# Shaping a minibinder for a MaoC dehydratase-like protein

The target is a MaoC dehydratase-like protein from Actinomycetes.

Target sequence: MTPRIPQEFDDIPFAALVPGSVHTGRYPVTTELVAAYDRLTGSGPARADGVAPSSVFSTFDPVYRAMGGRMEQGSVHVGQRILPFADARVGDVLDVTVTVAEAAYVRDRPTVVLEVDYRRGDELVARTRSTILWGFSS

Starting binder: GRTEPTFLFPRPGAAERLFERLRSGEADPSRFGLTQETVEALSAFPPEDLSLALAAALAAANPGEEELEVELPAGAPLRITRRPLD

The predicted pose of the binder on its target:
């Protein structure tokens, strides 16, 4: 058996997506994560110690981990909203809930809407909503 | 809570192509409000996050802009917008 190059996430076929399905995971807010986003956006000095910038939610990694896969090759990301409700803090391990809010053909395009909630206990910290043409240009 | 606006790339692979041009020096980051340090910081992100990381950097650097144009080698500009694409 020839060793395979590891790939972190396999593609999820459009046909495998179930509208209304819910996937769960975790998103640790580490010092390293916050530093990476602060460096990227130039934002760190103005914020209280230990508070993460809302840009940490500009990510698919915890979404793919919750779903057990990634969008198909050739997907087109056509909508994105990030709604911060509370501060994330270094040391938080946020509970991730991914809902497949839509998975249907809209104007003959394989259209998926992912709605993602990030919670600290009962507190909603952030919500994202991504609209994707799934595997459209493969 | 407020919505955080995000740039979106209108074609598959567009974020990757823009990043490659910024990294190689073929595109000038200052035209997008970015610094060379920002371009280097993008290398810390996994490929699956590159598009949204670049979008976050562009949004932070251009708080009032709805569209940015990127000059491509074929001469046709690539437009990057904050609004959802059709």

Every structure here is computed, and each change's effect is inferred from those predictions rather than measured.

## The first strand and the helical face

We begin with Leu8Glu/Ala41Glu/Leu85Thr. Binder Leu8 rests on target His77, Val78 and Gly79, binder Ala41 meets target Arg39 and Leu40, and the binder's Leu85 has no steady partner. Against the starting design, the trio confers diminished predicted binding. Glu8 only grazes the target, while Thr85 reaches target Leu83. Glu41 forms a salt bridge with target Arg39, but binder Glu40 loses its own, so the gain may be just a trade.

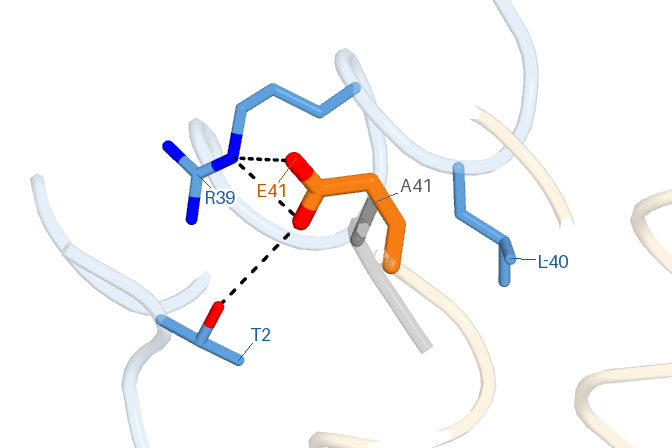
Ala41Glu beside target Arg39 and Leu40, with the old side chain gray, the new one orange and target residues blue. Dashes in these pictures mark polar contacts in a single prediction; a bond that most other predictions lack is treated as absent in the text.

Next comes Glu4His/Glu40Pro/Asp49Glu. Glu4 lies against target Ser54, Ile82 and Pro84, Glu40 pairs with target Arg39, and Asp49 hydrogen-bonds to target Thr59 and the backbone of Phe60 and Asp61. The swap should leave a much weaker binder, and the model finds no convincing placement. Proline could disrupt the second helix, or the longer Glu49 could overshoot its partners.

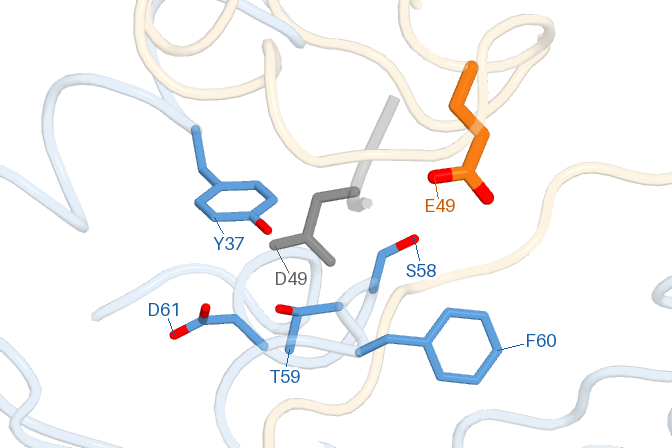
Asp49Glu overlaid on the earlier pose, near target Thr59, Phe60 and Asp61.

Thr3Asp/Pro5Val alters the first strand, where Thr3 brushes target Arg81, Ile82 and Leu83, and Pro5 makes no lasting contact. The prediction: a far better binder, which becomes the working design. Val5 forms a backbone hydrogen bond with target Ile82, binder Phe7 gains one with target Gln80, and Asp3 stays peripheral. Proline lacks a backbone NH, so replacing it plausibly lets the strands pair more fully, though the changes are not tested separately.

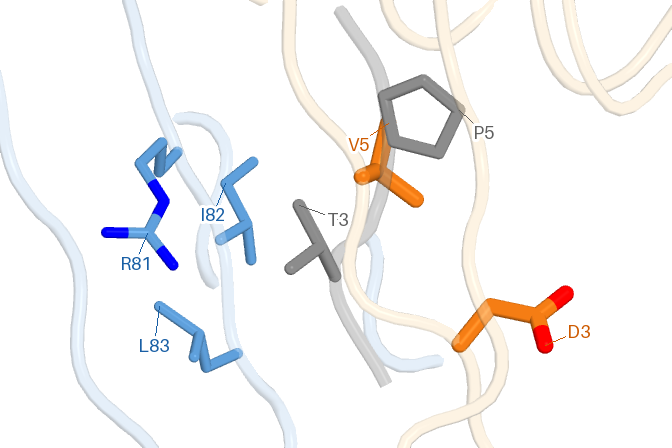
Pro5Val and Thr3Asp alongside target Arg81, Ile82 and Leu83.

In Leu8Asp/Thr38Ile, both old residues touch lightly: Leu8 now skims target Val78 and Gly79, and Thr38 skims target Leu40. Predicted binding is roughly maintained, so neither change is kept. Ile38 settles against target Leu40 and Asp8 remains marginal; their effects may be small or may cancel.

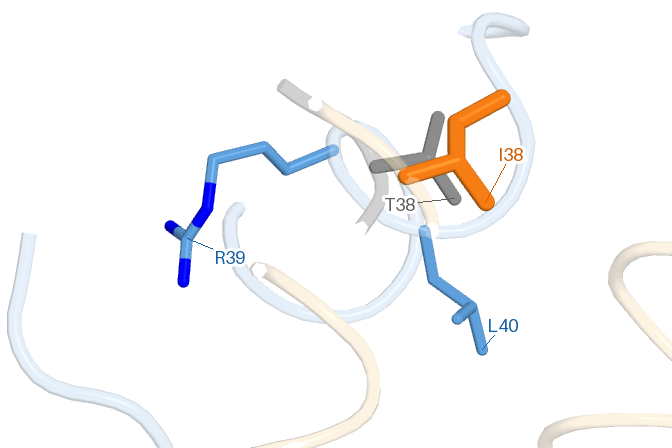
Thr38Ile next to target Arg39 and Leu40.

Thr38Ile returns in Thr38Ile/Ala44Glu/Pro73Leu. Ala44 sits against target Pro3, and Pro73 has no stable target contact. Judged against the working design, the set confers improved predicted binding, and all three changes are carried forward. Ile38 again meets target Leu40, Glu44 forms a salt bridge with target Arg39, and Leu73 still finds no partner. The charge pair is an appealing explanation, but no variant isolates it.

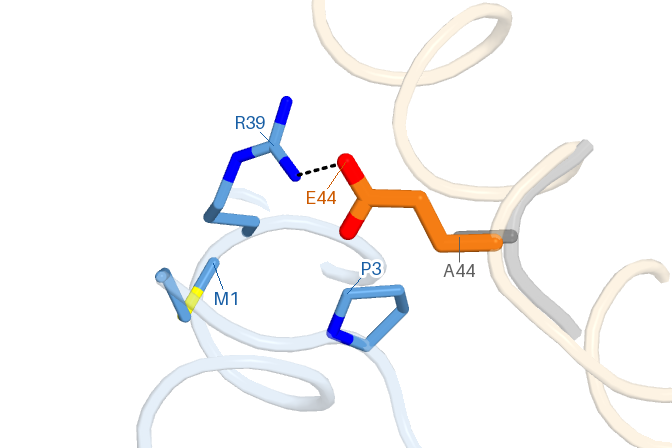
Ala44Glu near target Met1, Pro3 and Arg39.

## Around the target's helices and loops

Asp3Met/Phe45Ile/Ala57Leu changes the peripheral Asp3 and two hydrophobic residues: Phe45 covers target Ala36, Tyr37 and Leu40, and Ala57 also touches that leucine. The result is expected to be a much weaker binder. Met3 stays at the margin and Ile45 barely reaches the target. Leu57 extends to target Thr41, but binder Ala53 loses target Leu40. Losing the ring and crowding the helix could both contribute.

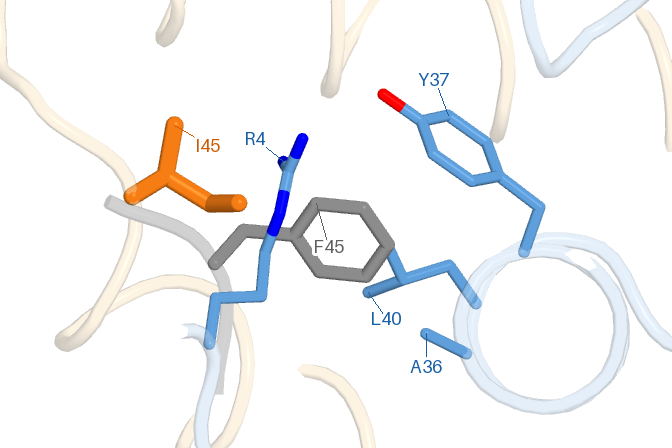
Phe45Ile with target Ala36, Tyr37 and Leu40.

Now take Glu4Asn/Leu52Glu/Leu85Tyr. In the working design, Glu4 forms a salt bridge with target Arg81, Leu52 nestles among target Ser58, Thr59, Phe60, His77 and Gln80, and Leu85 lies on target Leu83, Pro84 and Phe85. The forecast: a far worse binder, with no reliable docked structure. Burying a carboxylate in Leu52's place is probably costly, as may be losing Glu4's charge.

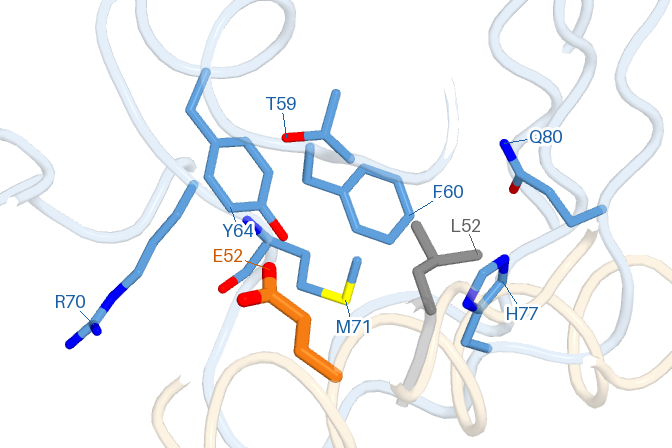
Leu52Glu superimposed on the earlier pose, among target Thr59, Phe60, His77 and Gln80.

Thr6Ser/Pro46Asp replaces a threonine resting on target Arg81 and a proline with no steady contact. Binding is presumably about the same, and the working design stands. Ser6 only brushes target Gln80 and Arg81, and Asp46 grazes target Arg4, suggesting that little depends on either side chain.

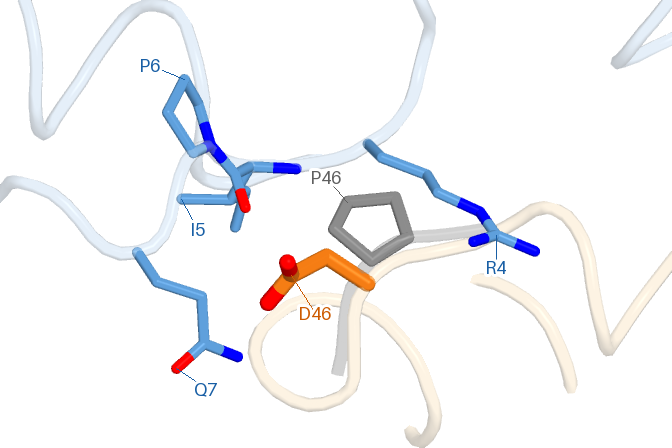
Pro46Asp beside target Arg4, Ile5 and Pro6.

Thr6Ser/Phe9Thr/Ala57Ile repeats the serine and revisits Ala57, on target Leu40. Binder Phe9 leans on target His77 and Val78, pairing backbones with the latter. This combination confers greatly diminished predicted binding. Thr9 keeps the pairing and adds a hydrogen bond to target His77's backbone, but loses the ring's packing. Ile57 touches target Leu40, while binder Ile38 no longer does. Since Ser6 seemed tolerated, suspicion falls on the other changes.

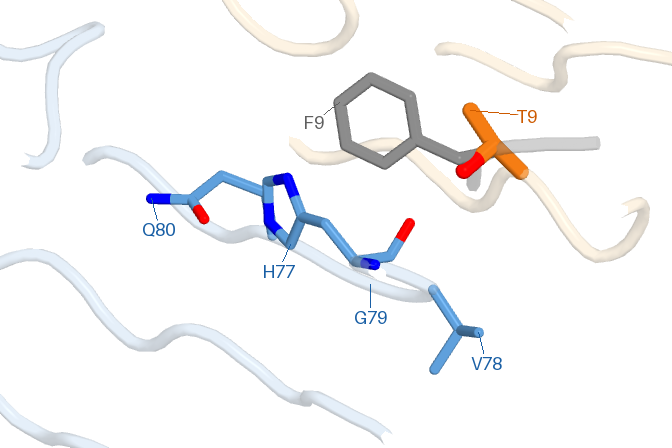
Phe9Thr against target His77, Val78 and Gly79.

In Ile38Leu/Ala41Glu/Asp49Asn, the old residues contact target Leu40, Arg39 and Thr59/Phe60, respectively. The swap is predicted to leave a weaker binder. Yet Leu38 and Asn49 preserve those contacts, and Glu41 adds salt bridges to target Arg4 and Arg39. The contacts don't explain the drop, although neutral asparagine may accept hydrogen bonds less strongly than aspartate.

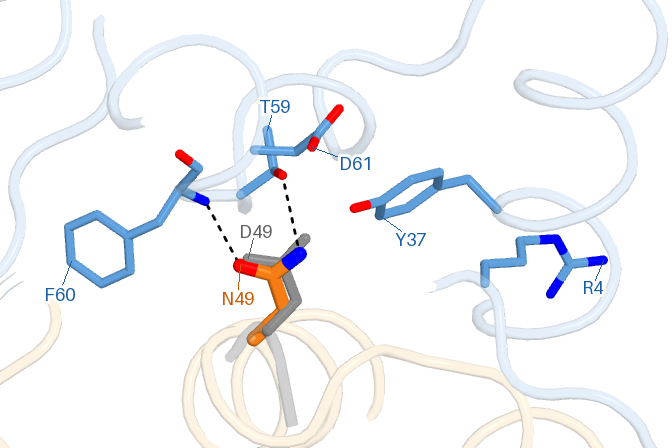
Asp49Asn near target Thr59, Phe60 and Asp61.

Phe7Leu/Leu52Phe/Leu85Met exchanges hydrophobic residues: Phe7 on target Gln80, Leu52 in its pocket by target Phe60, and Leu85 on target Leu83 through Phe85. The computed verdict: a worse binder. Leu7 keeps its backbone bond but loses its packing, Phe52 loses target Thr59, and Met85 retains leucine's partners. Shape seems to matter beyond hydrophobicity alone.

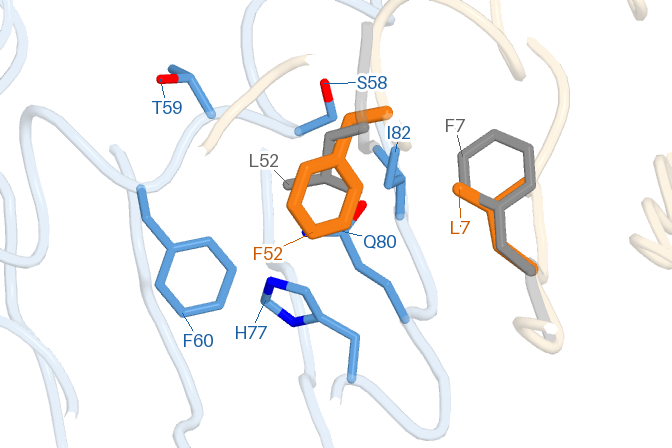
Leu52Phe and Phe7Leu around target Thr59, Phe60, His77 and Gln80.

Glu4Trp/Phe45Val/Asp49Ser replaces the partner of target Arg81, the ring over target Tyr37 and the hydrogen bonder to target Thr59. With these applied, predicted binding is sharply reduced. Trp4 lies on target Arg81 and Leu83 without a salt bridge, Val45 loses steady contact, and Ser49 only skims target Phe60. Any of these losses could matter.

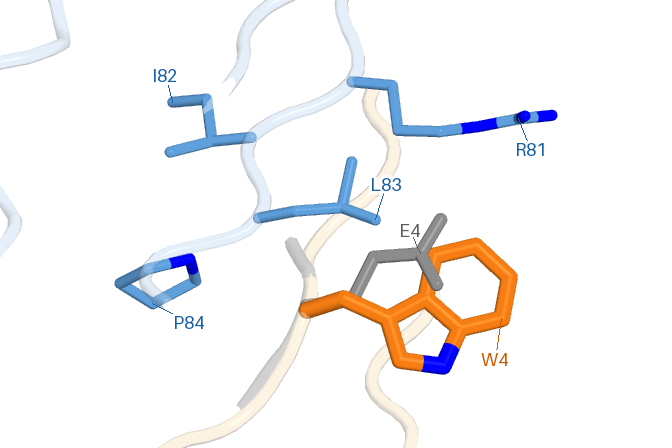
Glu4Trp beside target Arg81 and Leu83.

## The rim and the second helix

Leu8Met/Glu37His/Pro46Tyr concerns the edges: Leu8 grazes target Val78 and Gly79, while Glu37 and Pro46 have no regular partners. It confers essentially no change in predicted binding and is set aside. Met8 and His37 remain as uninvolved as their predecessors. Tyr46 spreads over target Arg4, Ile5 and Pro6, but extra contact at this rim apparently buys little.

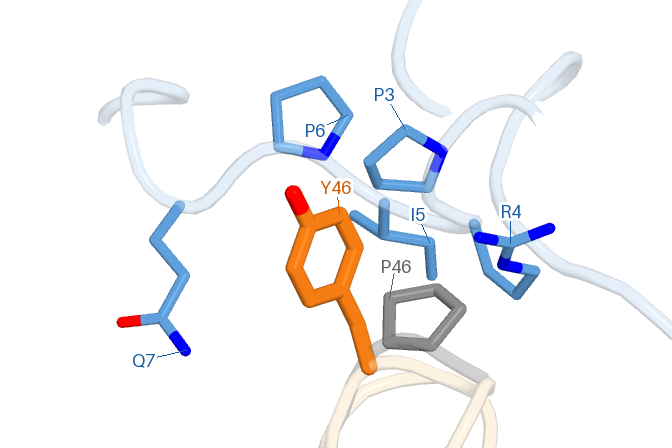
Pro46Tyr along target Arg4, Ile5 and Pro6.

In Val5Trp/Ile38Lys/Phe45Asn, Val5 pairs backbones with target Ile82, and Ile38 and Phe45 both lean on target Leu40. The swap should leave a weaker binder. Trp5 keeps the backbone bond and Lys38 lies along target Leu40 and Thr41, but Asn45 scarcely reaches target Arg4 and Tyr37. The uncovered hydrophobic patch is a likely cost.

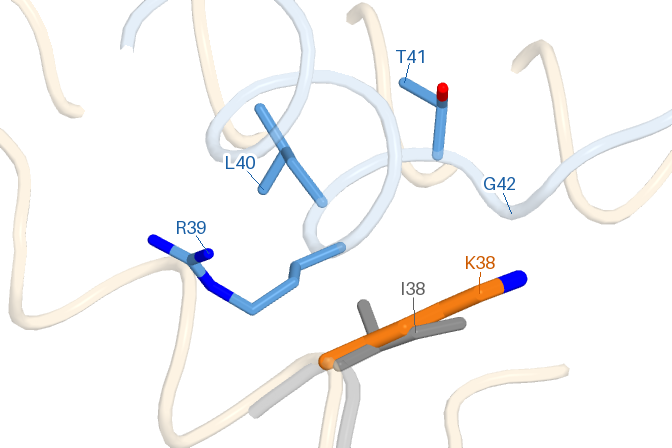
Ile38Lys near target Arg39, Leu40 and Thr41.

## Along the target's strand

Arg2Lys/Asp3Arg changes the binder's tip. Arg2 lies across target Pro84, Phe85 and Ala86 and pairs with Asp87, while Asp3 brushes target Ile82 and Pro84. The prediction: no real change in binding, so the working design stays. Lys2 preserves the salt bridge, though not arginine's hydrogen bond to the target backbone. Arg3 hardly engages, which probably explains why reversing the charge is tolerated.

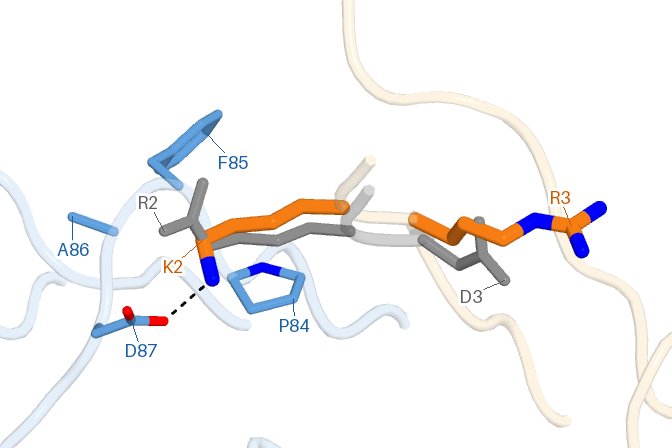
Arg2Lys and Asp3Arg by target Pro84, Phe85, Ala86 and Asp87.

Asp3Thr/Phe7Tyr restores the starting threonine at that marginal position and alters the ring resting on target Gln80. Binding is presumably maintained, and neither change is adopted. Thr3 barely engages, while Tyr7 keeps both packing and backbone bond. This hints that Pro5Val drove the earlier gain.

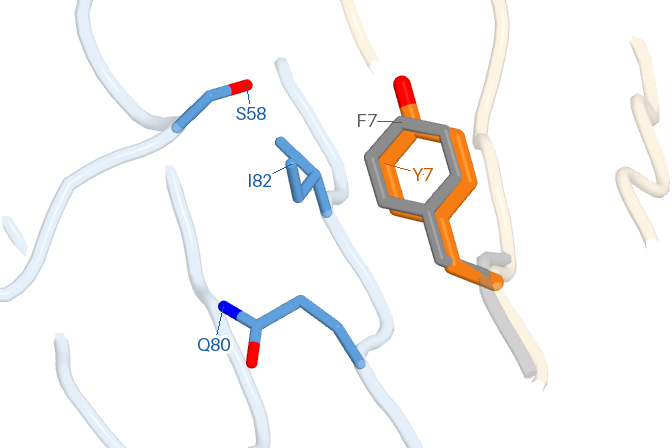
Phe7Tyr with target Ser58, Gln80 and Ile82.

Glu4Tyr/Phe7Gln/Ala53Gly replaces residues touching target Arg81, Gln80 and Leu40, respectively. Against the working design, it confers much poorer predicted binding. Gln7 holds its contacts, but Tyr4 loses the salt bridge and Gly53 barely meets target Leu40. Glycine may also loosen the third helix.

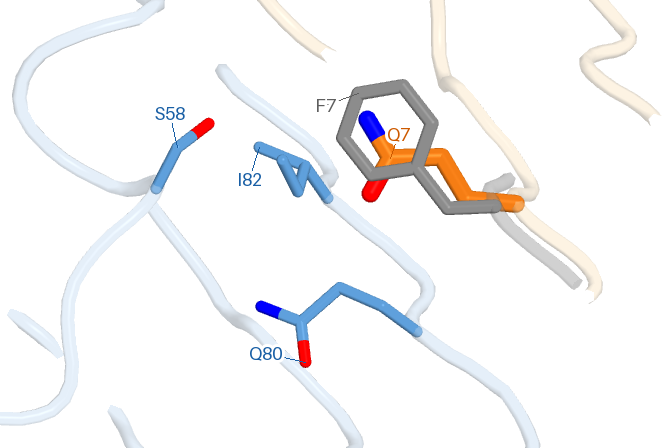
Phe7Gln with target Ser58, Gln80 and Ile82.

In Phe7Asn/Glu44Trp/Ala57Phe, the old residues meet target Gln80, Arg39 and Leu40, respectively. The swap is expected to leave a far weaker binder. Asn7 keeps only its backbone bond, and Trp44 trades the salt bridge for contacts with target Met1, Arg4 and Ala36. Phe57 touches target Leu40 while binder Ala53 loses it, again suggesting crowding.

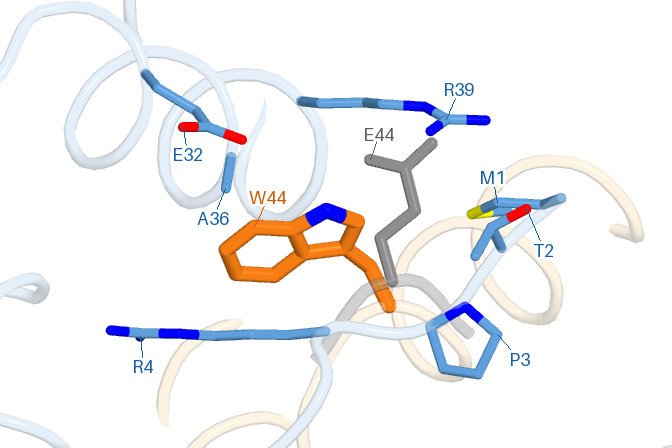
Glu44Trp among target Met1, Arg4, Ala36 and Arg39.

## What this target wants

The best design carries Thr3Asp/Pro5Val/Thr38Ile/Ala44Glu/Pro73Leu. It is predicted to bind far better than the start, with a confidently modelled interface.

Final binder: GRDEVTFLFPRPGAAERLFERLRSGEADPSRFGLTQEIVEALSEFPPEDLSLALAAALAAANPGEEELEVELLAGAPLRITRRPLD

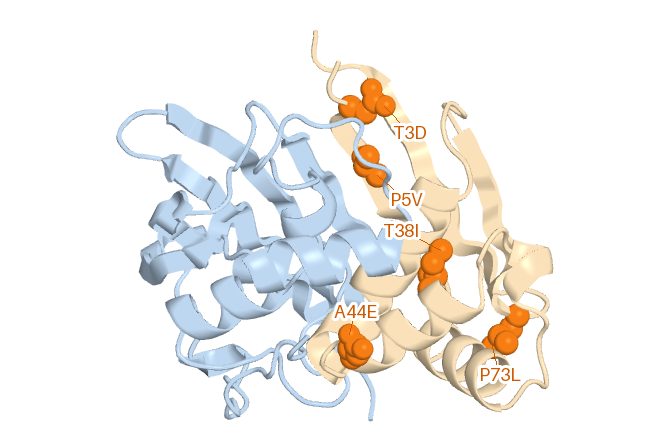
The final complex, with the target pale blue, the binder pale orange and side chains that differ from the start as orange spheres.

Because changes came in groups, individual preferences are inferences. The predictions favor a binder strand pairing with target Val78, Gln80 and Ile82, with no proline at binder position 5 and aromatic rings at 7 and 9. They also favor Leu52 in the pocket by target Phe60, and Asp49 hydrogen-bonding beside it. Around target Leu40, the preferred binder residues are an aromatic Phe45, hydrophobic Ile38 and Leu42, and small alanines at 41, 53 and 57.

Favored charge pairs join binder Glu4 to target Arg81, binder Glu44 to target Arg39, and arginine or lysine at binder position 2 to target Asp87. Binder positions 3, 8, 37 and 46 look permissive. The predictions argue against bulk at 57, glutamate at 41 or 52, and replacing Glu4, Phe45 or Asp49.